# Reading a minibinder's interface with a mycobacterial Mce protein

The starting design is an 89-residue helical minibinder, modelled against an Mce protein from Mycobacterium simiae, possibly a single domain of it.

Target sequence: MIVAFVLLAGASWTGRVLYEDHCRSVAATEALQAARRYVGLLININAGKFVGKSDELLNGSTGDFHEMLGKADGKLRTLLASNDVVARGEVVEAAVKTAAPTRVVVLMFVDQSVRTRTSPEPTIERSRVMMVMRKVSGQWLASTVNLI

Starting design: SEAEEAKEFLRQMLEVLLAMAGEDDEDAVEEALNALKEAAEDDPDDLGEALFILSSLANKNKNLYSFFLHRILRSPPFRPLVRRIRRRQ

Predicted complex (target, then binder):
Amino acid sequence: MIVAFVLLAGASWTGRVLYEDHCRSVAATEALQAARRYVGLLININAGKFVGKSDELLNGSTGDFHEMLGKADGKLRTLLASNDVVARGEVVEAAVKTAAPTRVVVLMFVDQSVRTRTSPEPTIERSRVMMVMRKVSGQWLASTVNLI
Amino acid sequence: SEAEEAKEFLRQMLEVLLAMAGEDDEDAVEEALNALKEAAEDDPDDLGEALFILSSLANKNKNLYSFFLHRILRSPPFRPLVRRIRRRQ
Repeated sequence: MIVAFVLLAGASWTGRVLYEDHCRSVAATEALQAARRYVGLLININAGKFVGKSDELLNGSTGDFHEMLGKADGKLRTLLASNDVVARGEVVEAAVKTAAPTRVVVLMFVDQSVRTRTSPEPTIERSRVMMVMRKVSGQWLASTVNLI
Repeated sequence: SEAEEAKEFLRQMLEVLLAMAGEDDEDAVEEALNALKEAAEDDPDDLGEALFILSSLANKNKNLYSFFLHRILRSPPFRPLVRRIRRRQ
């Protein structure tokens, strides 16, 4: 009886640890993919197509970042359209800094060039982006987007 | 003129920053907007003051508007002025 209880408790503990590690690994993978897609929306801008993109930016965000985008949505749209903003960018490298089942911090190096009416000669510049992803209702959303 | 278009772009960017800003940044954004109004005759000192305030906002805040602001300040119309501000500290 005592031996069977110890083996069952040990197996239950081991199963819990493996499940939690699996959940953390899945979170890291899924959040990294979502972060790469979301930063792609931020660094690839075409003023002629921005109307649908502003909805994608809002729907892909949560928390403080979502509130900030919502406050600026109309003015941001006007800025981009009035100045013929065109941006092209790519994610050069991406890595998970920390991972939990519903919160993942992603670090990304992105290259981007921006053209506007007042700055028609594009230069490629590299930026370091830290993005906090949170899982909300089964979806990974950007809650913080910072340059580092 | 090129200078007037650059000022209008910067003004529009400041309006985006004001919409995104918390209460702590509203006074700084409004001061920058006033400096741009006074620089209407291409006074580089007033435009430099506005860019100094914007640089301070970018250093203070590491969020989305810092991302866009950083890109604008490195563009050709503003790059020489940002260099002057950095040298003066």

Residues belong to the binder unless marked as the target's. Helix 1 lies along a helical stretch of the target, with Gln12 hydrogen bonding to target Asn83 and Glu15 forming a salt bridge with target Lys75. From helix 4, Leu64 meets a hydrophobic patch and Arg71 reaches polar residues on the target's strands.

All structures and effects on binding here are computed, and none is measured. Each mutant is made from, and compared with, the best design so far, called the working design.

## 1. Positions 5, 12 and 77

Q: What do E5A, Q12A and P77G do together?

A: They bring a predicted loss, and the starting design stays. Glu5 and Pro77 only graze a target loop, whereas Gln12 makes a hydrogen bond to target Asn83 that alanine's side chain cannot. That may matter most, but the mutant has no reliable placement to inspect.

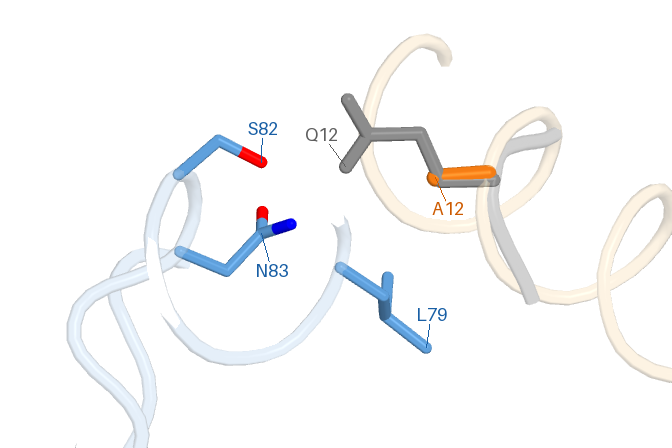
Q12A beside target Leu79, Ser82 and Asn83, with the old side chain gray, the new one orange and target residues blue. Here and below, any dashes link polar atoms that lie close in one sampled model; the discussion ignores those that don't recur across predictions.

## 2. Positions 13, 15 and 71

Q: How does a mutant carrying M13R, E15I and R71M fare?

A: The prediction is a loss, so it is set aside. No binding arrangement emerges with confidence. Arginine puts a charge where Met13 rests on target Leu79, while the other substitutions remove the charges that pair with target Lys75 and Glu125. Any of these could be responsible.

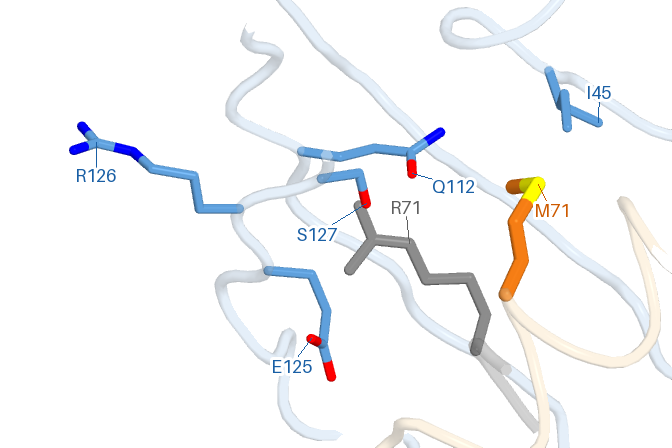
R71M with target Ile45, Gln112, Glu125, Arg126 and Ser127.

## 3. Positions 19 and 74

Q: What follows from A19E with R74K?

A: Predicted binding is about unchanged, and neither is kept. Glu19 forms a salt bridge with target Lys75, and Lys74 forms one with target Glu125. However, Glu15 loses its own bridge to that lysine, and Arg71 its hydrogen bond to target Ser127. The new interactions seem to replace old ones.

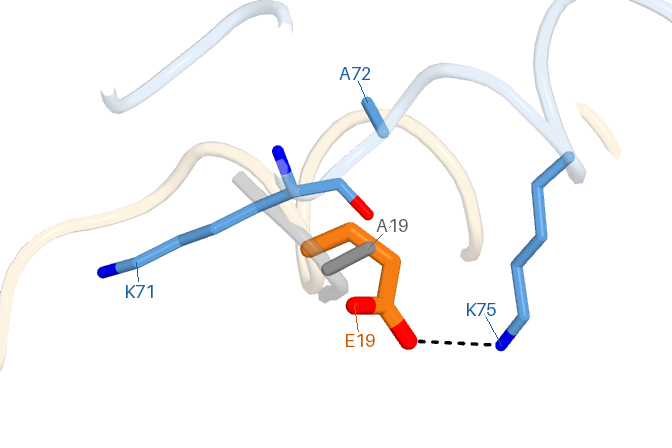
A19E near target Lys71, Ala72 and Lys75.

## 4. Positions 15 and 66

Q: Where do E15Y and S66L leave the design?

A: With a predicted loss, so both are dropped. Tyrosine lacks Glu15's charge for target Lys75, and leucine adds bulk where Ser66 brushes target Leu147. The modelled complex is too uncertain to show which matters.

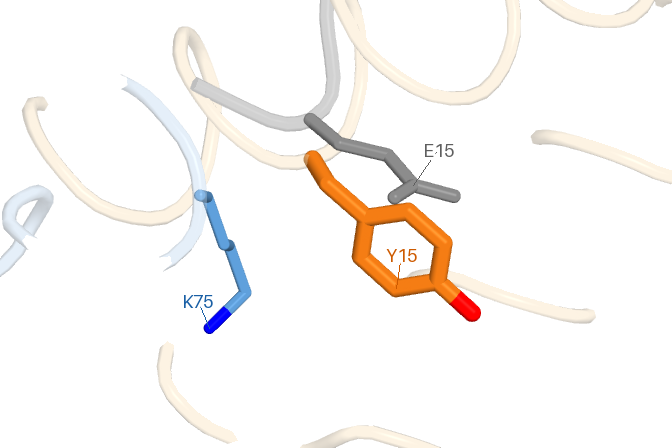
E15Y beside target Lys75.

## 5. Positions 9 and 58

Q: What happens with F9M and A58L?

A: A large predicted gain makes this the working design. Phe9 lies against target Leu79 and Asn83; the flexible Met9 keeps the asparagine and trades the leucine for target Thr116. Gln12 now leans on target Leu79, and Arg71 on target Val114. Position 58, in helix 3, has no consistent target contact before or after. Leucine there might firm up the binder's fold, but the contacts do not settle the credit.

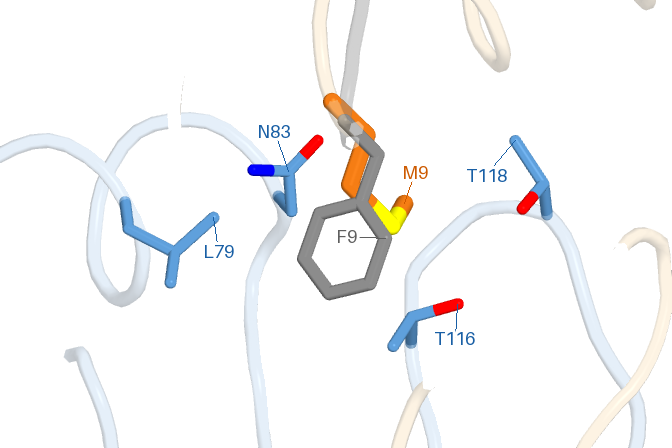
F9M among target Leu79, Asn83, Thr116 and Thr118.

## 6. Positions 9, 65 and 74

Q: What is the effect of M9F, Y65F and R74K?

A: The result is a predicted loss, and the working design stands. Phe9 regains target Leu79, and Phe65, unlike the tyrosine it replaces, settles against target Leu42, Phe65, Met68, Leu69 and Leu76. Lys74, though, drops the salt bridge that Arg74 makes to target Glu125 in the working design. Added hydrophobic contact does not guarantee a gain.

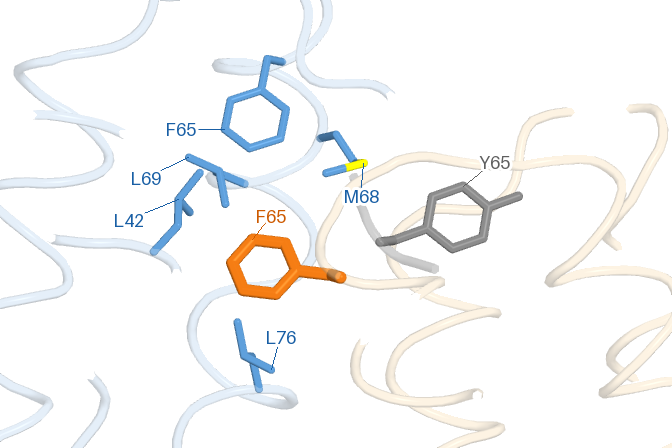
Y65F with target Leu42, Phe65, Met68, Leu69 and Leu76.

## 7. Positions 12, 13 and 15

Q: How do Q12S, M13H and E15D play out?

A: The predicted loss is large, and all are discarded. The binder's position becomes uncertain. Shorter side chains may not reach Gln12's partners, now target Ser82 and Asn83, or Glu15's partner, target Lys75. Histidine is also a more polar neighbor for target Leu79 than methionine.

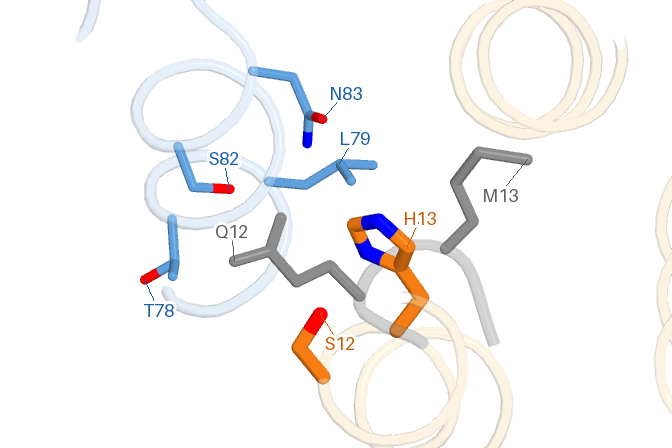
Q12S and M13H near target Thr78, Leu79, Ser82 and Asn83.

## 8. Positions 9, 70 and 76

Q: What comes of M9F alongside H70G and P76S?

A: A predicted gain, and all three enter the working design. Phe9 returns to target Leu79. Position 70 has no stable target contact either way, and Ser76 gives up proline's contact with target Ser119. Meanwhile, Phe68 meets target Leu80 and Ile72 meets target Val85, so helix 4 may be seating differently. With phenylalanine restored, the lead over the start evidently does not require Met9.

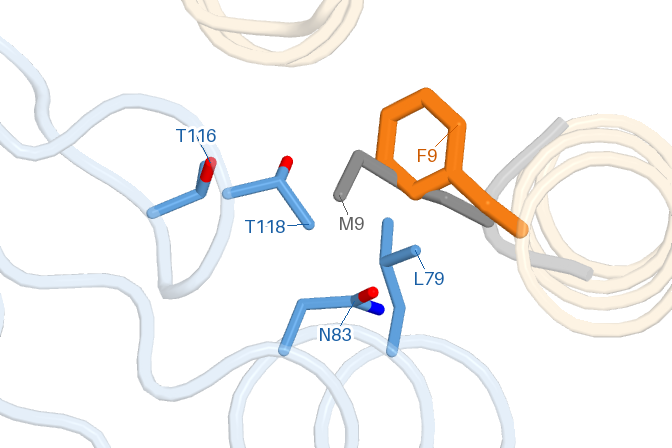
M9F among target Leu79, Asn83, Thr116 and Thr118.

## 9. Positions 12 and 63

Q: How does the pair Q12R and N63Q compare?

A: It gives a large predicted loss and is left behind. Arg12 keeps a hydrogen bond to target Ser82 but loses the one to target Asn83. Glu15's salt bridge goes too, perhaps because the new positive charge competes with target Lys75. Gln63, like Asn63, only skims the target.

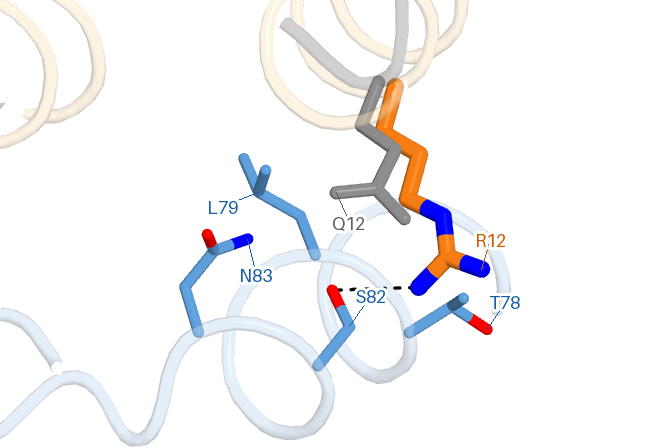
Q12R beside target Thr78, Leu79, Ser82 and Asn83.

## 10. Positions 9, 13 and 64

Q: What about F9H, M13I and L64I?

A: This mutant shows a predicted loss and is not adopted. Ile64 adds target Phe65 and Leu147 to leucine's contacts. In helix 1, however, His9 and Ile13 no longer press on target Leu79, and Gln12 loses its hydrogen bonds. The loosening of that helix plausibly outweighs the extra packing.

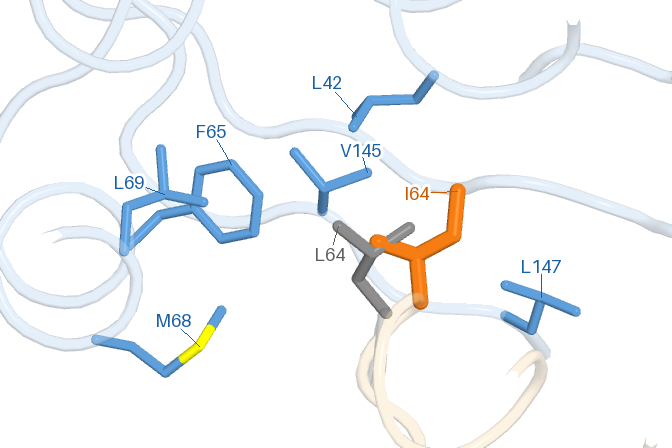
L64I with target Leu42, Phe65, Met68, Leu69, Val145 and Leu147.

## 11. Positions 15 and 19

Q: What do two aspartates, E15D and A19D, bring?

A: They bring a predicted loss, so Glu15 and Ala19 remain. The shorter Asp15 touches target Lys75 without a salt bridge, which passes to Asp19. As in mutant 3, an acid at position 19 only relocates the pairing. Aspartate's poor helix-forming tendency may add a cost.

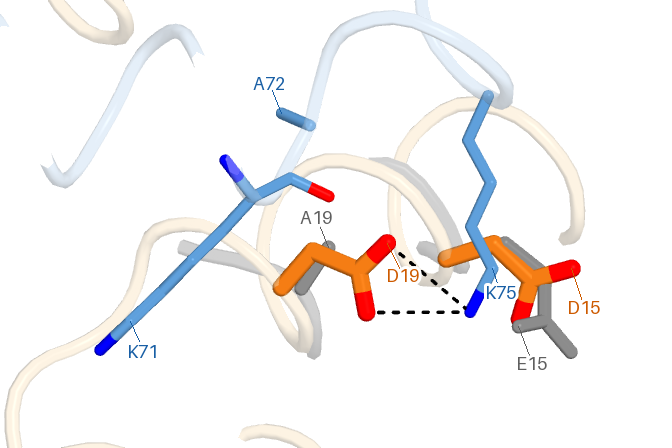
A19D and E15D near target Lys71, Ala72 and Lys75.

## 12. Positions 9 and 77

Q: How does the design respond to F9Y and P77N?

A: With a large predicted loss; neither goes forward. Tyr9 keeps phenylalanine's partners, but Asn77 retreats from target Thr118. Arg71 loses its hydrogen bonds to target Gln112 and Ser127, and Ser75 its bond to the backbone of target Val114. Proline's rigidity may help hold this region, though tyrosine's hydroxyl cannot be ruled out as the cause.

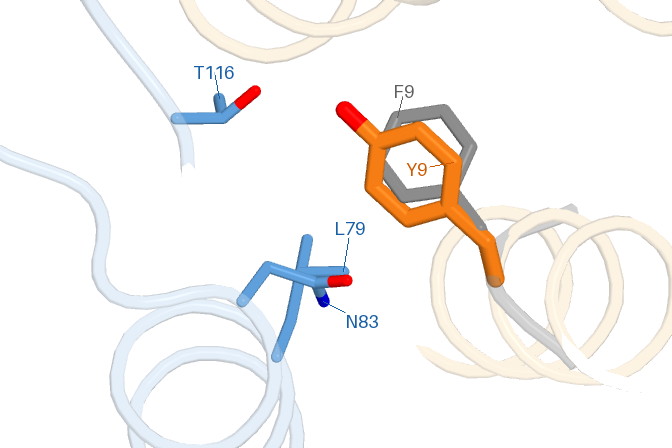
F9Y beside target Leu79, Asn83 and Thr116.

## 13. Positions 16 and 72

Q: What results from V16A with I72T?

A: A large loss is predicted, leaving the working design as it is. Val16 rests on target Lys75 and Leu79, and Ile72 on target Val85. The smaller alanine and more polar threonine hardly touch the target, which suggests that at least one of these sites needs hydrophobic bulk.

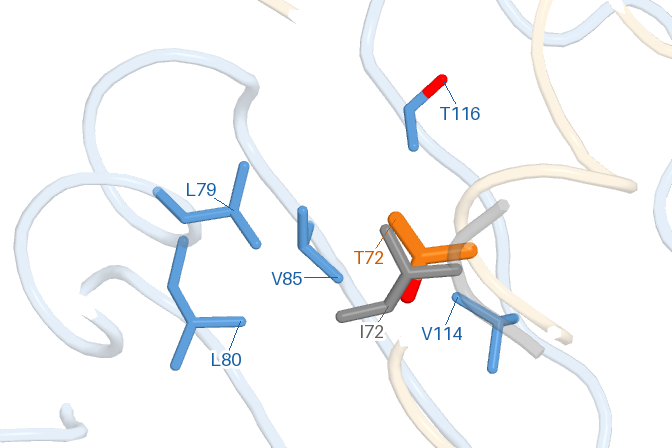
I72T with target Leu79, Leu80, Val85, Val114 and Thr116.

## 14. Positions 12 and 15

Q: Where does combining Q12M and E15Y lead?

A: To a large predicted loss, and both are rejected. No dependable complex is modelled. Methionine is close to glutamine in size but lacks its amide for target Ser82 and Asn83, while tyrosine cannot form the salt bridge to target Lys75.

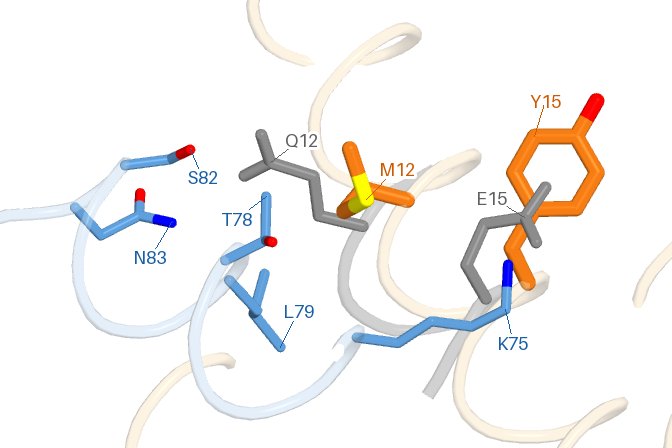
Q12M and E15Y near target Lys75, Thr78, Leu79, Ser82 and Asn83.

## 15. Positions 12 and 71

Q: What do Q12F and R71H change?

A: They produce a large predicted loss and are not retained. Phe12 lies on target Lys75, Thr78 and Leu79 without glutamine's hydrogen bonds. His71 touches target Val114 and Thr123, giving up arginine's bonds to target Gln112, Glu125 and Ser127. Packing appears to be a poor replacement for these polar interactions.

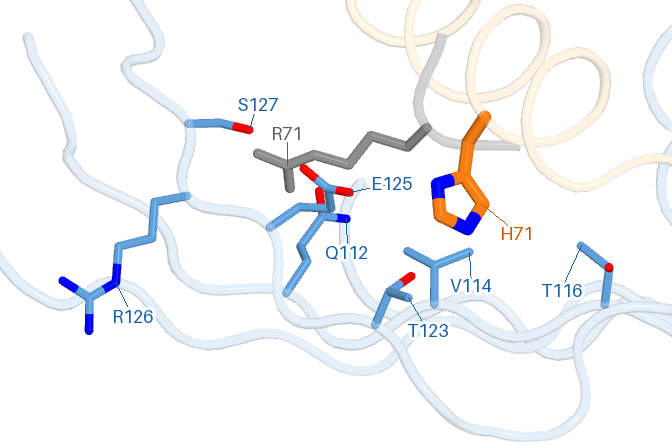
R71H with target Gln112, Val114, Thr116, Thr123, Glu125, Arg126 and Ser127.

## 16. Positions 20 and 64

Q: How do M20V and L64W fare?

A: The pair earns a predicted gain and joins the working design. Trp64 keeps leucine's contacts with target Leu42 and Val145, including the backbone hydrogen bond to the latter, and extends to target Ile45, Phe65, Leu76 and Leu147. Its broad ring seems suited to this hydrophobic pocket. Val20 holds target Met68 but releases target Ala72, which Tyr65 now touches. Either substitution could contribute.

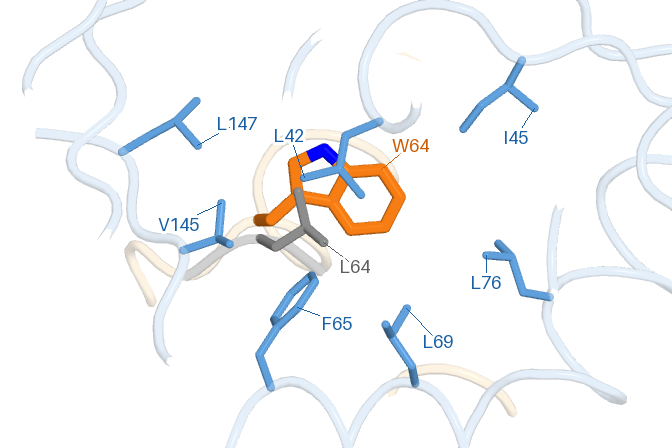
L64W among target Leu42, Ile45, Phe65, Leu69, Leu76, Val145 and Leu147.

## 17. Positions 15 and 64

Q: What is the outcome of E15Q with W64F?

A: Predicted binding stays roughly level, and the working design is kept. Gln15 touches target Lys75 without a salt bridge. Phe64 retains target Leu42, Phe65 and Val145 but loses tryptophan's other contacts. Neither that bridge nor the full reach of tryptophan therefore looks essential.

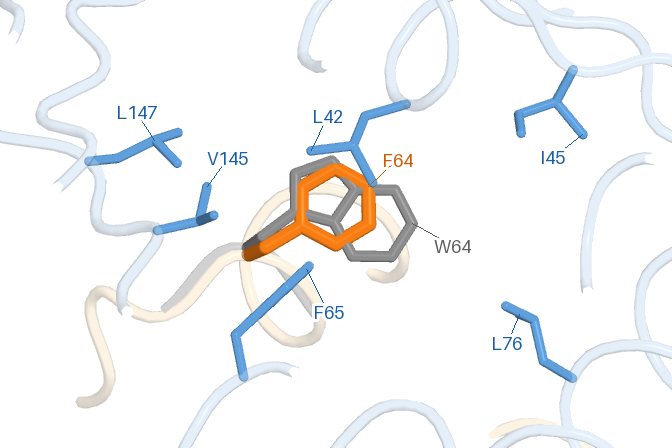
W64F with target Leu42, Ile45, Phe65, Leu76, Val145 and Leu147.

## 18. Positions 9 and 12

Q: What happens when F9M accompanies Q12V?

A: The mutant takes a large predicted loss and is passed over. Met9 scarcely reaches target Leu79 and Asn83, and Val12 keeps the leucine contact but loses glutamine's hydrogen bonds. Since methionine is accommodated in mutant 5, Q12V is the likelier cause.

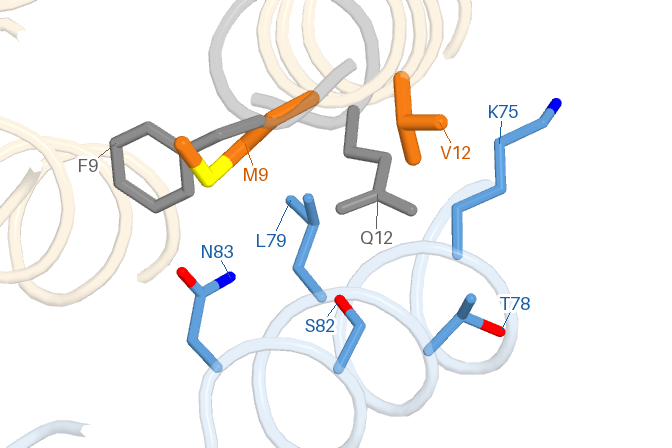
Q12V and F9M near target Lys75, Thr78, Leu79, Ser82 and Asn83.

## What this target wants

The best design is mutant 16, with a confidently modelled interface and a large predicted gain over the start. It carries M20V, A58L, L64W, H70G and P76S.

Final design: SEAEEAKEFLRQMLEVLLAVAGEDDEDAVEEALNALKEAAEDDPDDLGEALFILSSLLNKNKNWYSFFLGRILRSSPFRPLVRRIRRRQ

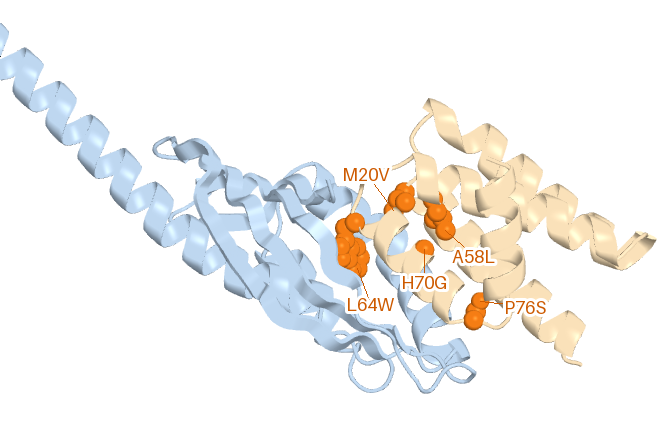
The final complex, with the target pale blue, the binder pale orange and side chains that differ from the start as orange spheres.

The predictions favor two polar anchors: Gln12 for target Ser82 and Asn83, and Arg71 for target Gln112, Glu125 and Ser127. Every mutant replacing either shows a predicted loss, although each carries other substitutions too.

Around them, the predictions favor hydrophobic side chains: Phe9, Met13 and Val16 on target Leu79, Ile72 on target Val85, and tryptophan or phenylalanine at position 64 in the pocket by target Leu42, Phe65 and Val145. Position 15 appears to suit glutamate or glutamine against target Lys75. Pro77, beside target Thr118, is worth retaining, as are Leu58, Gly70 and Ser76, whose individual roles remain unresolved.

The same predictions argue against trading the anchors' hydrogen bonds for bulk, and against making the hydrophobic contacts smaller and more polar. An extra acid at position 19 offers no predicted gain, apparently because it takes over a partner that Glu15 already holds.